# Mutating a nanobody against ribosomal protein L35Ae

The target was 50S ribosomal protein L35Ae from *Conexivisphaera calida*.

Target sequence: MGPSMRAIIVGYRRGPGKIYQDVALVRVLSWDRSTDLRGWNVVAVDAKGNRYEGIVIRRHGNGDVVRVRFKPNLPGQMIGHPVDMQPGPNMKAN

Starting nanobody, numbered sequentially along the chain: QVQLVESGGGLVQPGGSLRLSCAASGITISGNMMGWYRQAPGKQRELVARSYRLGGTDYADSVKGRFTISRDNDKSTVYLQMNSLKPEDTAVYYCNIVYFDLETEEFYESWGQGTQVTVSS

Here is the predicted structure of the unmutated complex.
Amino acid sequence: MGPSMRAIIVGYRRGPGKIYQDVALVRVLSWDRSTDLRGWNVVAVDAKGNRYEGIVIRRHGNGDVVRVRFKPNLPGQMIGHPVDMQPGPNMKAN
Amino acid sequence: QVQLVESGGGLVQPGGSLRLSCAASGITISGNMMGWYRQAPGKQRELVARSYRLGGTDYADSVKGRFTISRDNDKSTVYLQMNSLKPEDTAVYYCNIVYFDLETEEFYESWGQGTQVTVSS
Repeated sequence: MGPSMRAIIVGYRRGPGKIYQDVALVRVLSWDRSTDLRGWNVVAVDAKGNRYEGIVIRRHGNGDVVRVRFKPNLPGQMIGHPVDMQPGPNMKAN
Repeated sequence: QVQLVESGGGLVQPGGSLRLSCAASGITISGNMMGWYRQAPGKQRELVARSYRLGGTDYADSVKGRFTISRDNDKSTVYLQMNSLKPEDTAVYYCNIVYFDLETEEFYESWGQGTQVTVSS
């Protein structure tokens, strides 16, 4: 695996009339913003050991926040938790 | 086309062993989440074992210590080694892949057709 980045889950994306619970907002710590994080893996593990894996889909706003789609969806109690980010090894792009 | 084909099911006595295979075509399994699920008649499909994209694994409590998920990326195949089988393990076993498409920004799932495992004396 290449270098990793630390990040914090800061919320969920919300849309008109709905909450997009499978899209989390993640603030990336120490990101110089020269690296395109689209497609990067995001890993969260809760206190019980349940593992949640996500993939960065795009920037959120002009700062250091990215949108991350998780499968399975994050529970609400993960907001504020640190997570790890790293480049993906392979992904189907078709 | 993403296609998954399970094999290795059959009839086995309690205490026996089986090895299920799931061959994937149309996609690499490296970097994708793979899983085994099972469904007994009249019950909901349940997770049995999961192999995470980044190398971790997870198992249902009822199979821990008896079942092992593994993969061979060169053969595009995921396995479920089932030891110490019990009548409660009788079910159709399904292979699953979860993959991500950057263009649609969505996760997708594909399932095999299933392979029957019957544990009976």

All structures and effects on binding described here were computed, not measured.

## The CDR2 and CDR3 contacts

Round 1 introduced Arg53→Tyr in the nanobody's CDR2 and Tyr99→Leu in CDR3, which together were predicted to weaken binding severely. Arg53 had formed a salt bridge with the target's Glu53, hydrogen-bonded to its Asn41 and lain against its Ile55, whereas Tyr99 had no stable contact. The variant could not be placed reliably, but losing the charge pair was a plausible cause. The starting design remained the template, the best sequence so far.

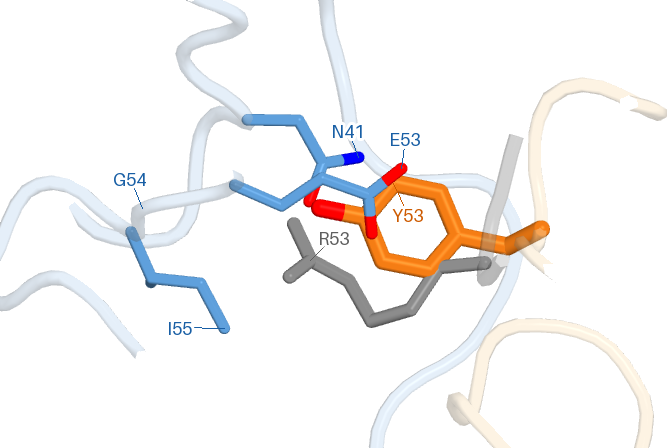
Arg53→Tyr laid onto the template's pose near target Asn41, Glu53 and Ile55, with the old side chain gray, the new one orange and target residues blue. Throughout, dashed lines are the polar contacts of just the one model drawn; the text follows the consensus of the predictions, so the two can differ.

In round 2, Met33→Trp in CDR1 and Phe100→Trp in CDR3 gave a much lower predicted affinity. Phe100 had rested on the target's Ile55, Ile57 and Arg69, while Met33 only grazed its Lys71. No dependable complex emerged, and either bulky indole ring might have crowded the interface.

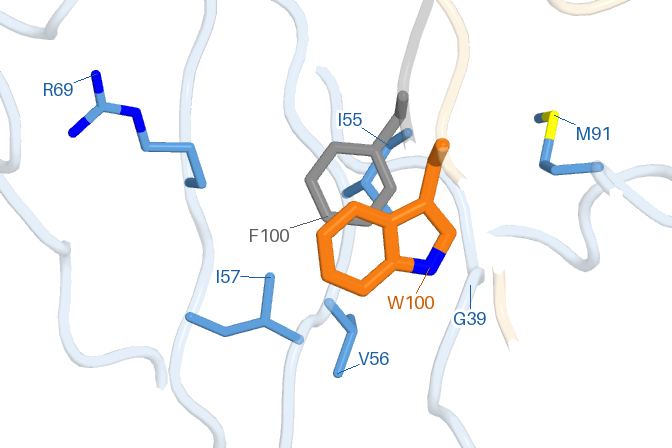
Phe100→Trp beside target Ile55, Ile57 and Arg69.

Round 3 paired Arg53→Tyr with Gly26→His in CDR1 and was predicted to impair binding. The binding mode was again uncertain. Since Gly26 had no lasting contact with the target, suspicion fell on the arginine replacement shared with round 1.

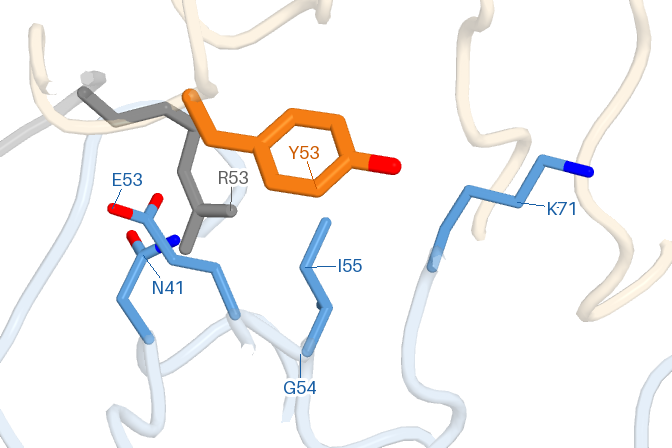
Arg53→Tyr with target Asn41, Glu53 and Ile55.

Phe100→Tyr and Glu105→Gln, both in CDR3, left predicted affinity about unchanged in round 4. Tyr100 kept the packing on target Ile55 but not on Ile57 or Arg69. Gln105 gave up salt bridges to the target's Arg38 and Arg58, instead hydrogen-bonding to Arg58 and the Ile57 backbone, and it retained a main-chain bond to Arg69. A negative charge at 105 therefore seemed dispensable. Neither mutation was kept.

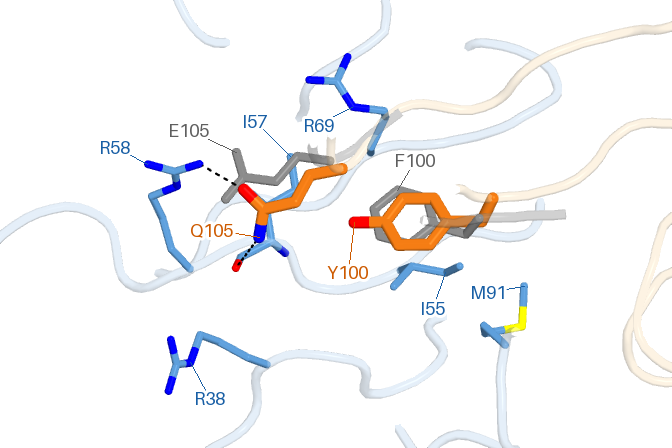
Phe100→Tyr and Glu105→Gln near target Arg38, Ile55, Ile57 and Arg58.

Round 5 combined Ile27→Leu in CDR1 with Phe107→Arg in CDR3, again with little predicted effect on binding. Position 27 lost only a marginal contact with target Lys92. Phe107 had covered the target's Ile55, Arg69, Phe70 and Lys71. Arginine left Ile55 but gained a salt bridge to Asp22 and hydrogen bonds to Asn73 and the Phe70 backbone. These gains may have been offset by placing a positive charge near Lys71. The template was retained.

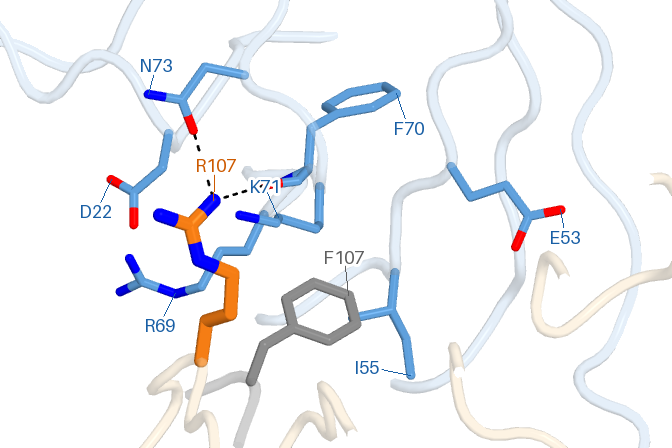
Phe107→Arg among target Asp22, Arg69, Phe70, Lys71 and Asn73.

With Arg53→Ile and, in CDR3, Leu102→Ser, round 6 was predicted to weaken binding. Ile53 preserved a backbone hydrogen bond to target Glu53 and touched Pro89, but its hydrocarbon side chain could replace neither the salt bridge nor the bond to Asn41. Ser102 met target Lys92 and lost leucine's main-chain bond to Arg38. The nanobody also shifted, so both mutations may have contributed.

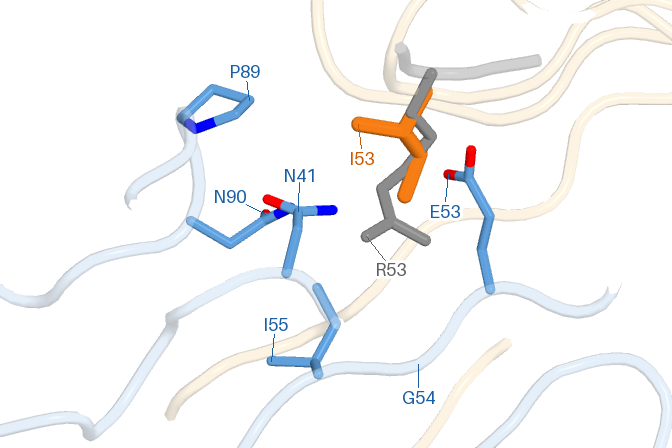
Arg53→Ile near target Asn41, Glu53 and Pro89.

In round 7, the neighboring CDR3 mutations Glu105→Asp and Glu106→Tyr were predicted to improve binding. Asp105 retained the salt bridge to target Arg38, the packing on Ile57 and the backbone bond to Arg69, though it no longer paired with Arg58. Glu106 had paired with target Arg69 but also sat close to the like-charged Asp22. Tyrosine packed on Arg69 without that repulsion, a possible source of the gain. This variant became the template.

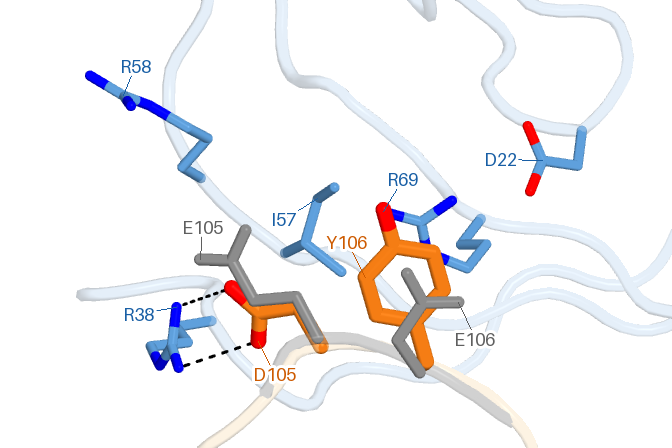
Glu105→Asp and Glu106→Tyr with target Asp22, Arg38, Ile57 and Arg69.

## CDR2 beside the target's Arg51

Predicted affinity was higher after round 8, which made Tyr52→Phe and Gly55→Gln. Phe52 lay on the target's Arg51 and Glu53 just as tyrosine had, suggesting that the ring mattered more than the hydroxyl. Gly55 had scarcely reached Arg51, whereas Gln55 formed a backbone hydrogen bond with it. Glutamine may have favored a suitable loop conformation, although its effect was not isolated. Both mutations were carried forward.

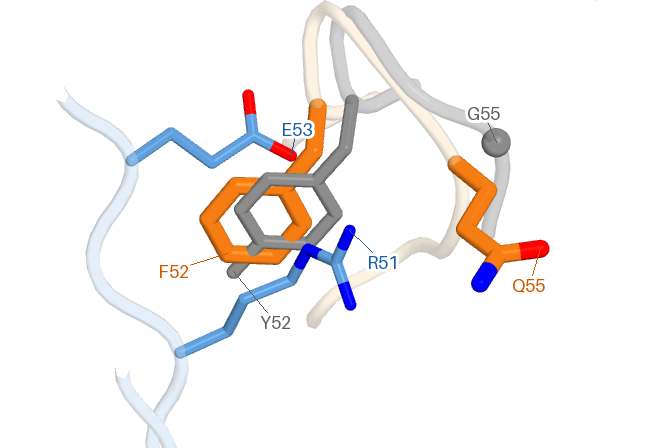
Tyr52→Phe and Gly55→Gln beside target Arg51 and Glu53.

## CDR3 over the target's Ile55 and Ile57

Round 9 tested Glu103→Met with Phe107→Gly, and predicted affinity fell steeply. No reliable placement was found. Glu103 had made no consistent contact, but glycine removed the ring that covered target Ile55 and Arg69 through Lys71, and probably loosened the loop. Together with the tolerated arginine of round 5, this suggested that position 107 needed a substantial side chain.

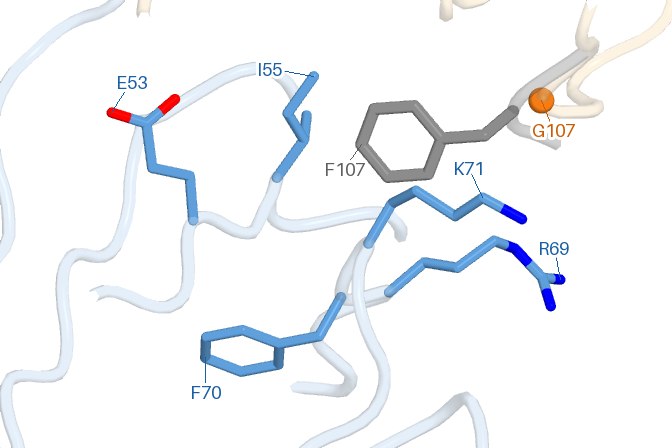
Phe107→Gly laid onto the template's pose, with target Ile55, Arg69, Phe70 and Lys71.

Phe100→Ala and Asp105→Lys were predicted to impair binding greatly in round 10. Where phenylalanine had covered the target's Ile55 and Ile57, alanine just brushed Ile55. Lys105 spread across target Gly39, Ile55, Ile57 and Met91 but could not form the salt bridge with Arg38. The pose moved, and Leu102 lost its bond to that arginine. Reduced hydrophobic cover and a positive charge on a basic surface were both credible causes.

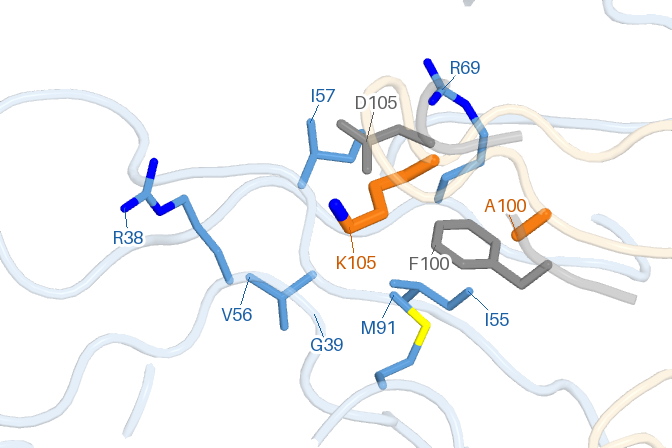
Phe100→Ala and Asp105→Lys near target Arg38, Ile55, Ile57 and Met91.

For Phe100→His with Tyr106→Phe, in round 11, predicted affinity was far lower. The complex was too uncertain to reveal new contacts. A smaller, more polar imidazole may have suited the target's isoleucines poorly, although a role for the hydroxyl removed from Tyr106, which lay on target Arg69, could not be excluded.

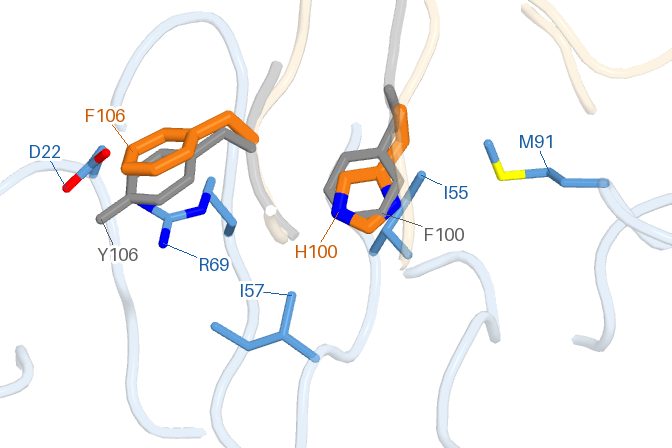
Phe100→His and Tyr106→Phe with target Ile55, Ile57 and Arg69.

Round 12 brought Leu102→Tyr and Asp105→Tyr, which were predicted to strengthen binding. Leu102 had touched target Met91 and bonded through its backbone to Arg38; Tyr102 settled on Gly39 and Ile55 instead. Tyr105 exchanged the Arg38 salt bridge for packing against that residue, while keeping the Ile57 contact and the backbone bond to Arg69. Broad rings can lie close over glycine and along arginine, so added surface contact probably outweighed the lost polar bonds. The pair entered the template.

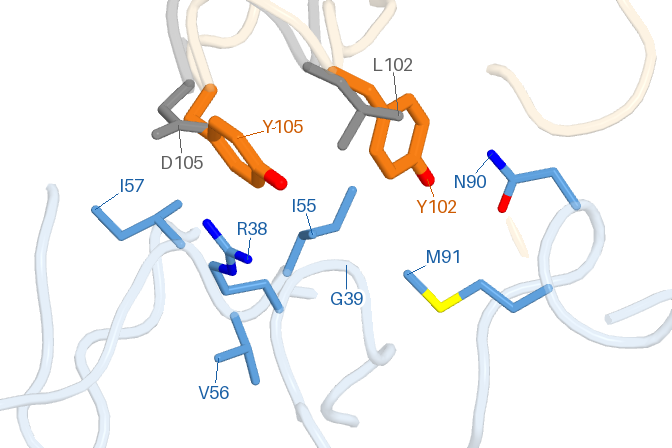
Leu102→Tyr and Asp105→Tyr beside target Arg38, Gly39, Ile55 and Ile57.

## The loops around the target's Glu53 and Lys71

In round 13, Met33→Tyr and Tyr106→Trp were predicted to weaken binding sharply. Unlike the lightly touching methionine, Tyr33 packed on target Lys71 and hydrogen-bonded to the backbones of Glu53 and Lys71. Trp106 stayed on target Arg69. However, the nanobody's Arg53 lost a hydrogen bond to the target's Gly54 backbone, and Phe107 lost contact with Phe70. The larger side chains may have displaced more valuable neighbors.

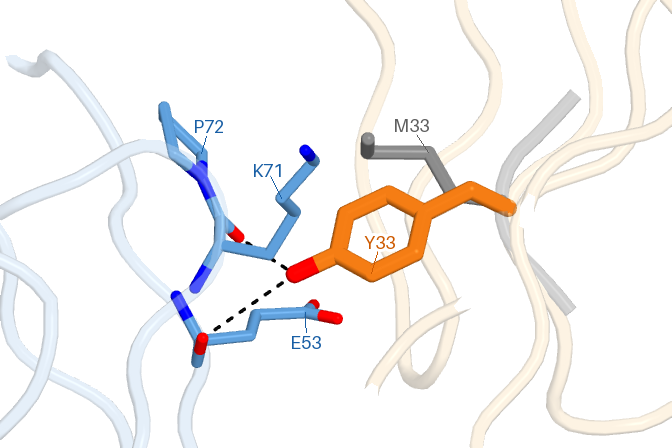
Met33→Tyr near target Glu53, Lys71 and Pro72.

Round 14 combined Phe52→Tyr with Arg53→Lys, for a large predicted loss of affinity. Tyr52 kept the same contacts as phenylalanine. Lys53 still hydrogen-bonded to target Asn41 and Glu53, but lacked the Glu53 salt bridge, the bond to Gly54 and the packing on Ile55. Positive charge alone appeared insufficient, perhaps because arginine's flat guanidinium group could engage several partners at once.

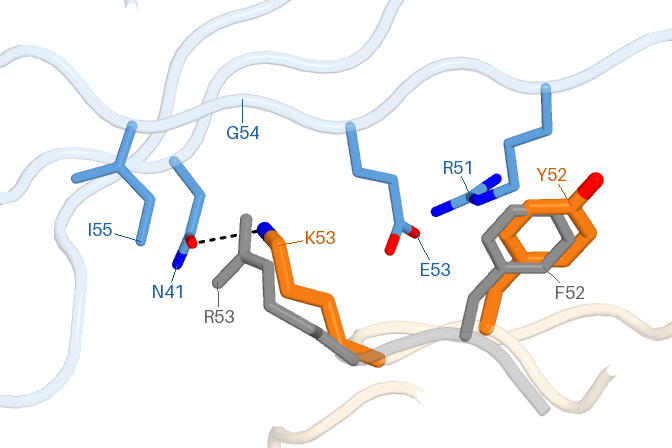
Phe52→Tyr and Arg53→Lys with target Asn41, Arg51, Glu53 and Gly54.

Arg53→Val and Leu54→Met were predicted to impair binding severely in round 15. Met54 extended leucine's contacts with target Asn41 and Glu53 to include Val43, Arg51 and Gln86, and CDR1 gained hydrogen bonds to target Asn90. Val53, however, made only a backbone bond to Glu53 and a contact with Pro89. The additions apparently could not compensate for the arginine's polar network.

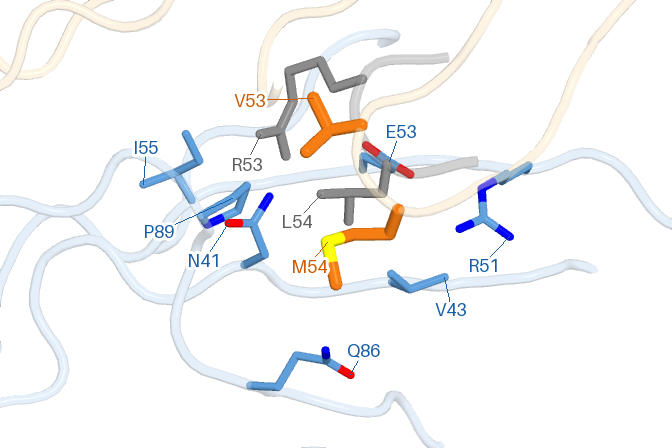
Arg53→Val and Leu54→Met among target Asn41, Val43, Glu53, Gln86 and Pro89.

## The rim near the target's Gly39 and Arg51

In round 16, the CDR3 mutations Val98→Leu and Tyr102→Ser lowered predicted affinity greatly. The variant had no well-defined binding position. Serine was presumably too small to cover the target's Gly39 and Ile55, while leucine might have fitted poorly where Val98 had met target Lys71.

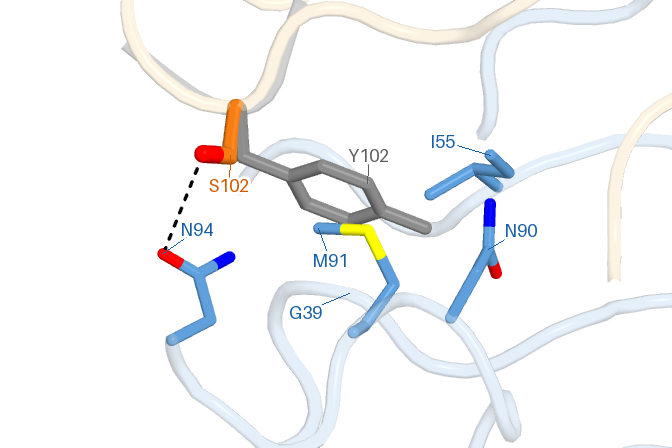
Tyr102→Ser near target Gly39 and Ile55.

With Gln55→Trp and Tyr102→Glu, round 17 gave a much lower predicted affinity. Trp55 maintained the backbone bond to target Arg51 and added packing against it. Glu102 made no persistent contact, and the nanobody shifted. Removing the ring from the target's nonpolar Gly39 and Ile55 was the likelier cause.

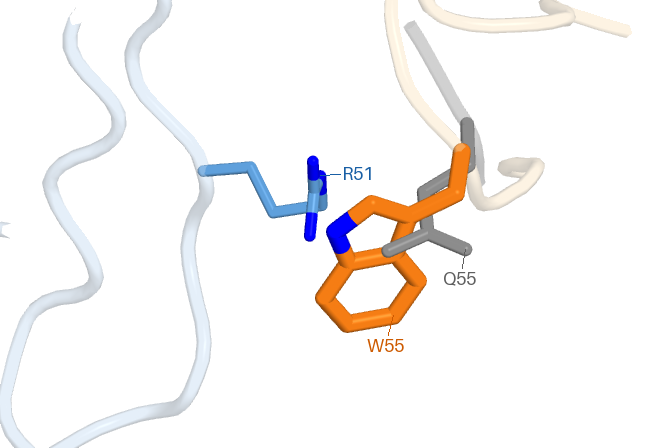
Gln55→Trp beside target Arg51.

## What the target favored

The best design was the template from round 12, carrying Tyr52→Phe, Gly55→Gln, Leu102→Tyr, Glu105→Tyr and Glu106→Tyr. Its interface was modelled with confidence, and its predicted affinity was far higher than that of the starting nanobody.

Final sequence: QVQLVESGGGLVQPGGSLRLSCAASGITISGNMMGWYRQAPGKQRELVARSFRLQGTDYADSVKGRFTISRDNDKSTVYLQMNSLKPEDTAVYYCNIVYFDYETYYFYESWGQGTQVTVSS

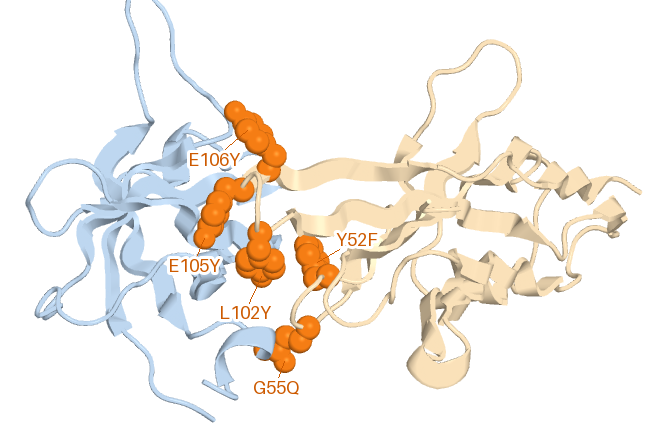
The final complex, with the target pale blue, the nanobody pale orange and side chains that differ from the start as orange spheres.

Because mutations came in pairs, preferences at single positions remained inferences. In CDR2, the predictions favored arginine at 53, bridging the target's Asn41, Glu53 and Gly54; every variant that replaced it fared worse. Beside it, Phe52 and Gln55 engaged target Arg51, and Leu54 lay on Asn41.

In CDR3, the predictions favored aromatic cover of the target's Gly39, Ile55, Ile57 and nearby arginines: phenylalanine or tyrosine at 100, and tyrosine at 102, 105 and 106. Despite the basic surface, acids were unnecessary at 105 and 106, though Glu109 kept its salt bridge to target Lys71. Position 107 suited a large side chain, with phenylalanine and arginine both accommodated.

The predictions argued against bulky rings at 33, alanine, histidine or tryptophan at 100, serine or glutamate at 102, and glycine at 107. They also gave no support to gaining contacts at the expense of the Arg53 network or the aromatic packing of CDR3.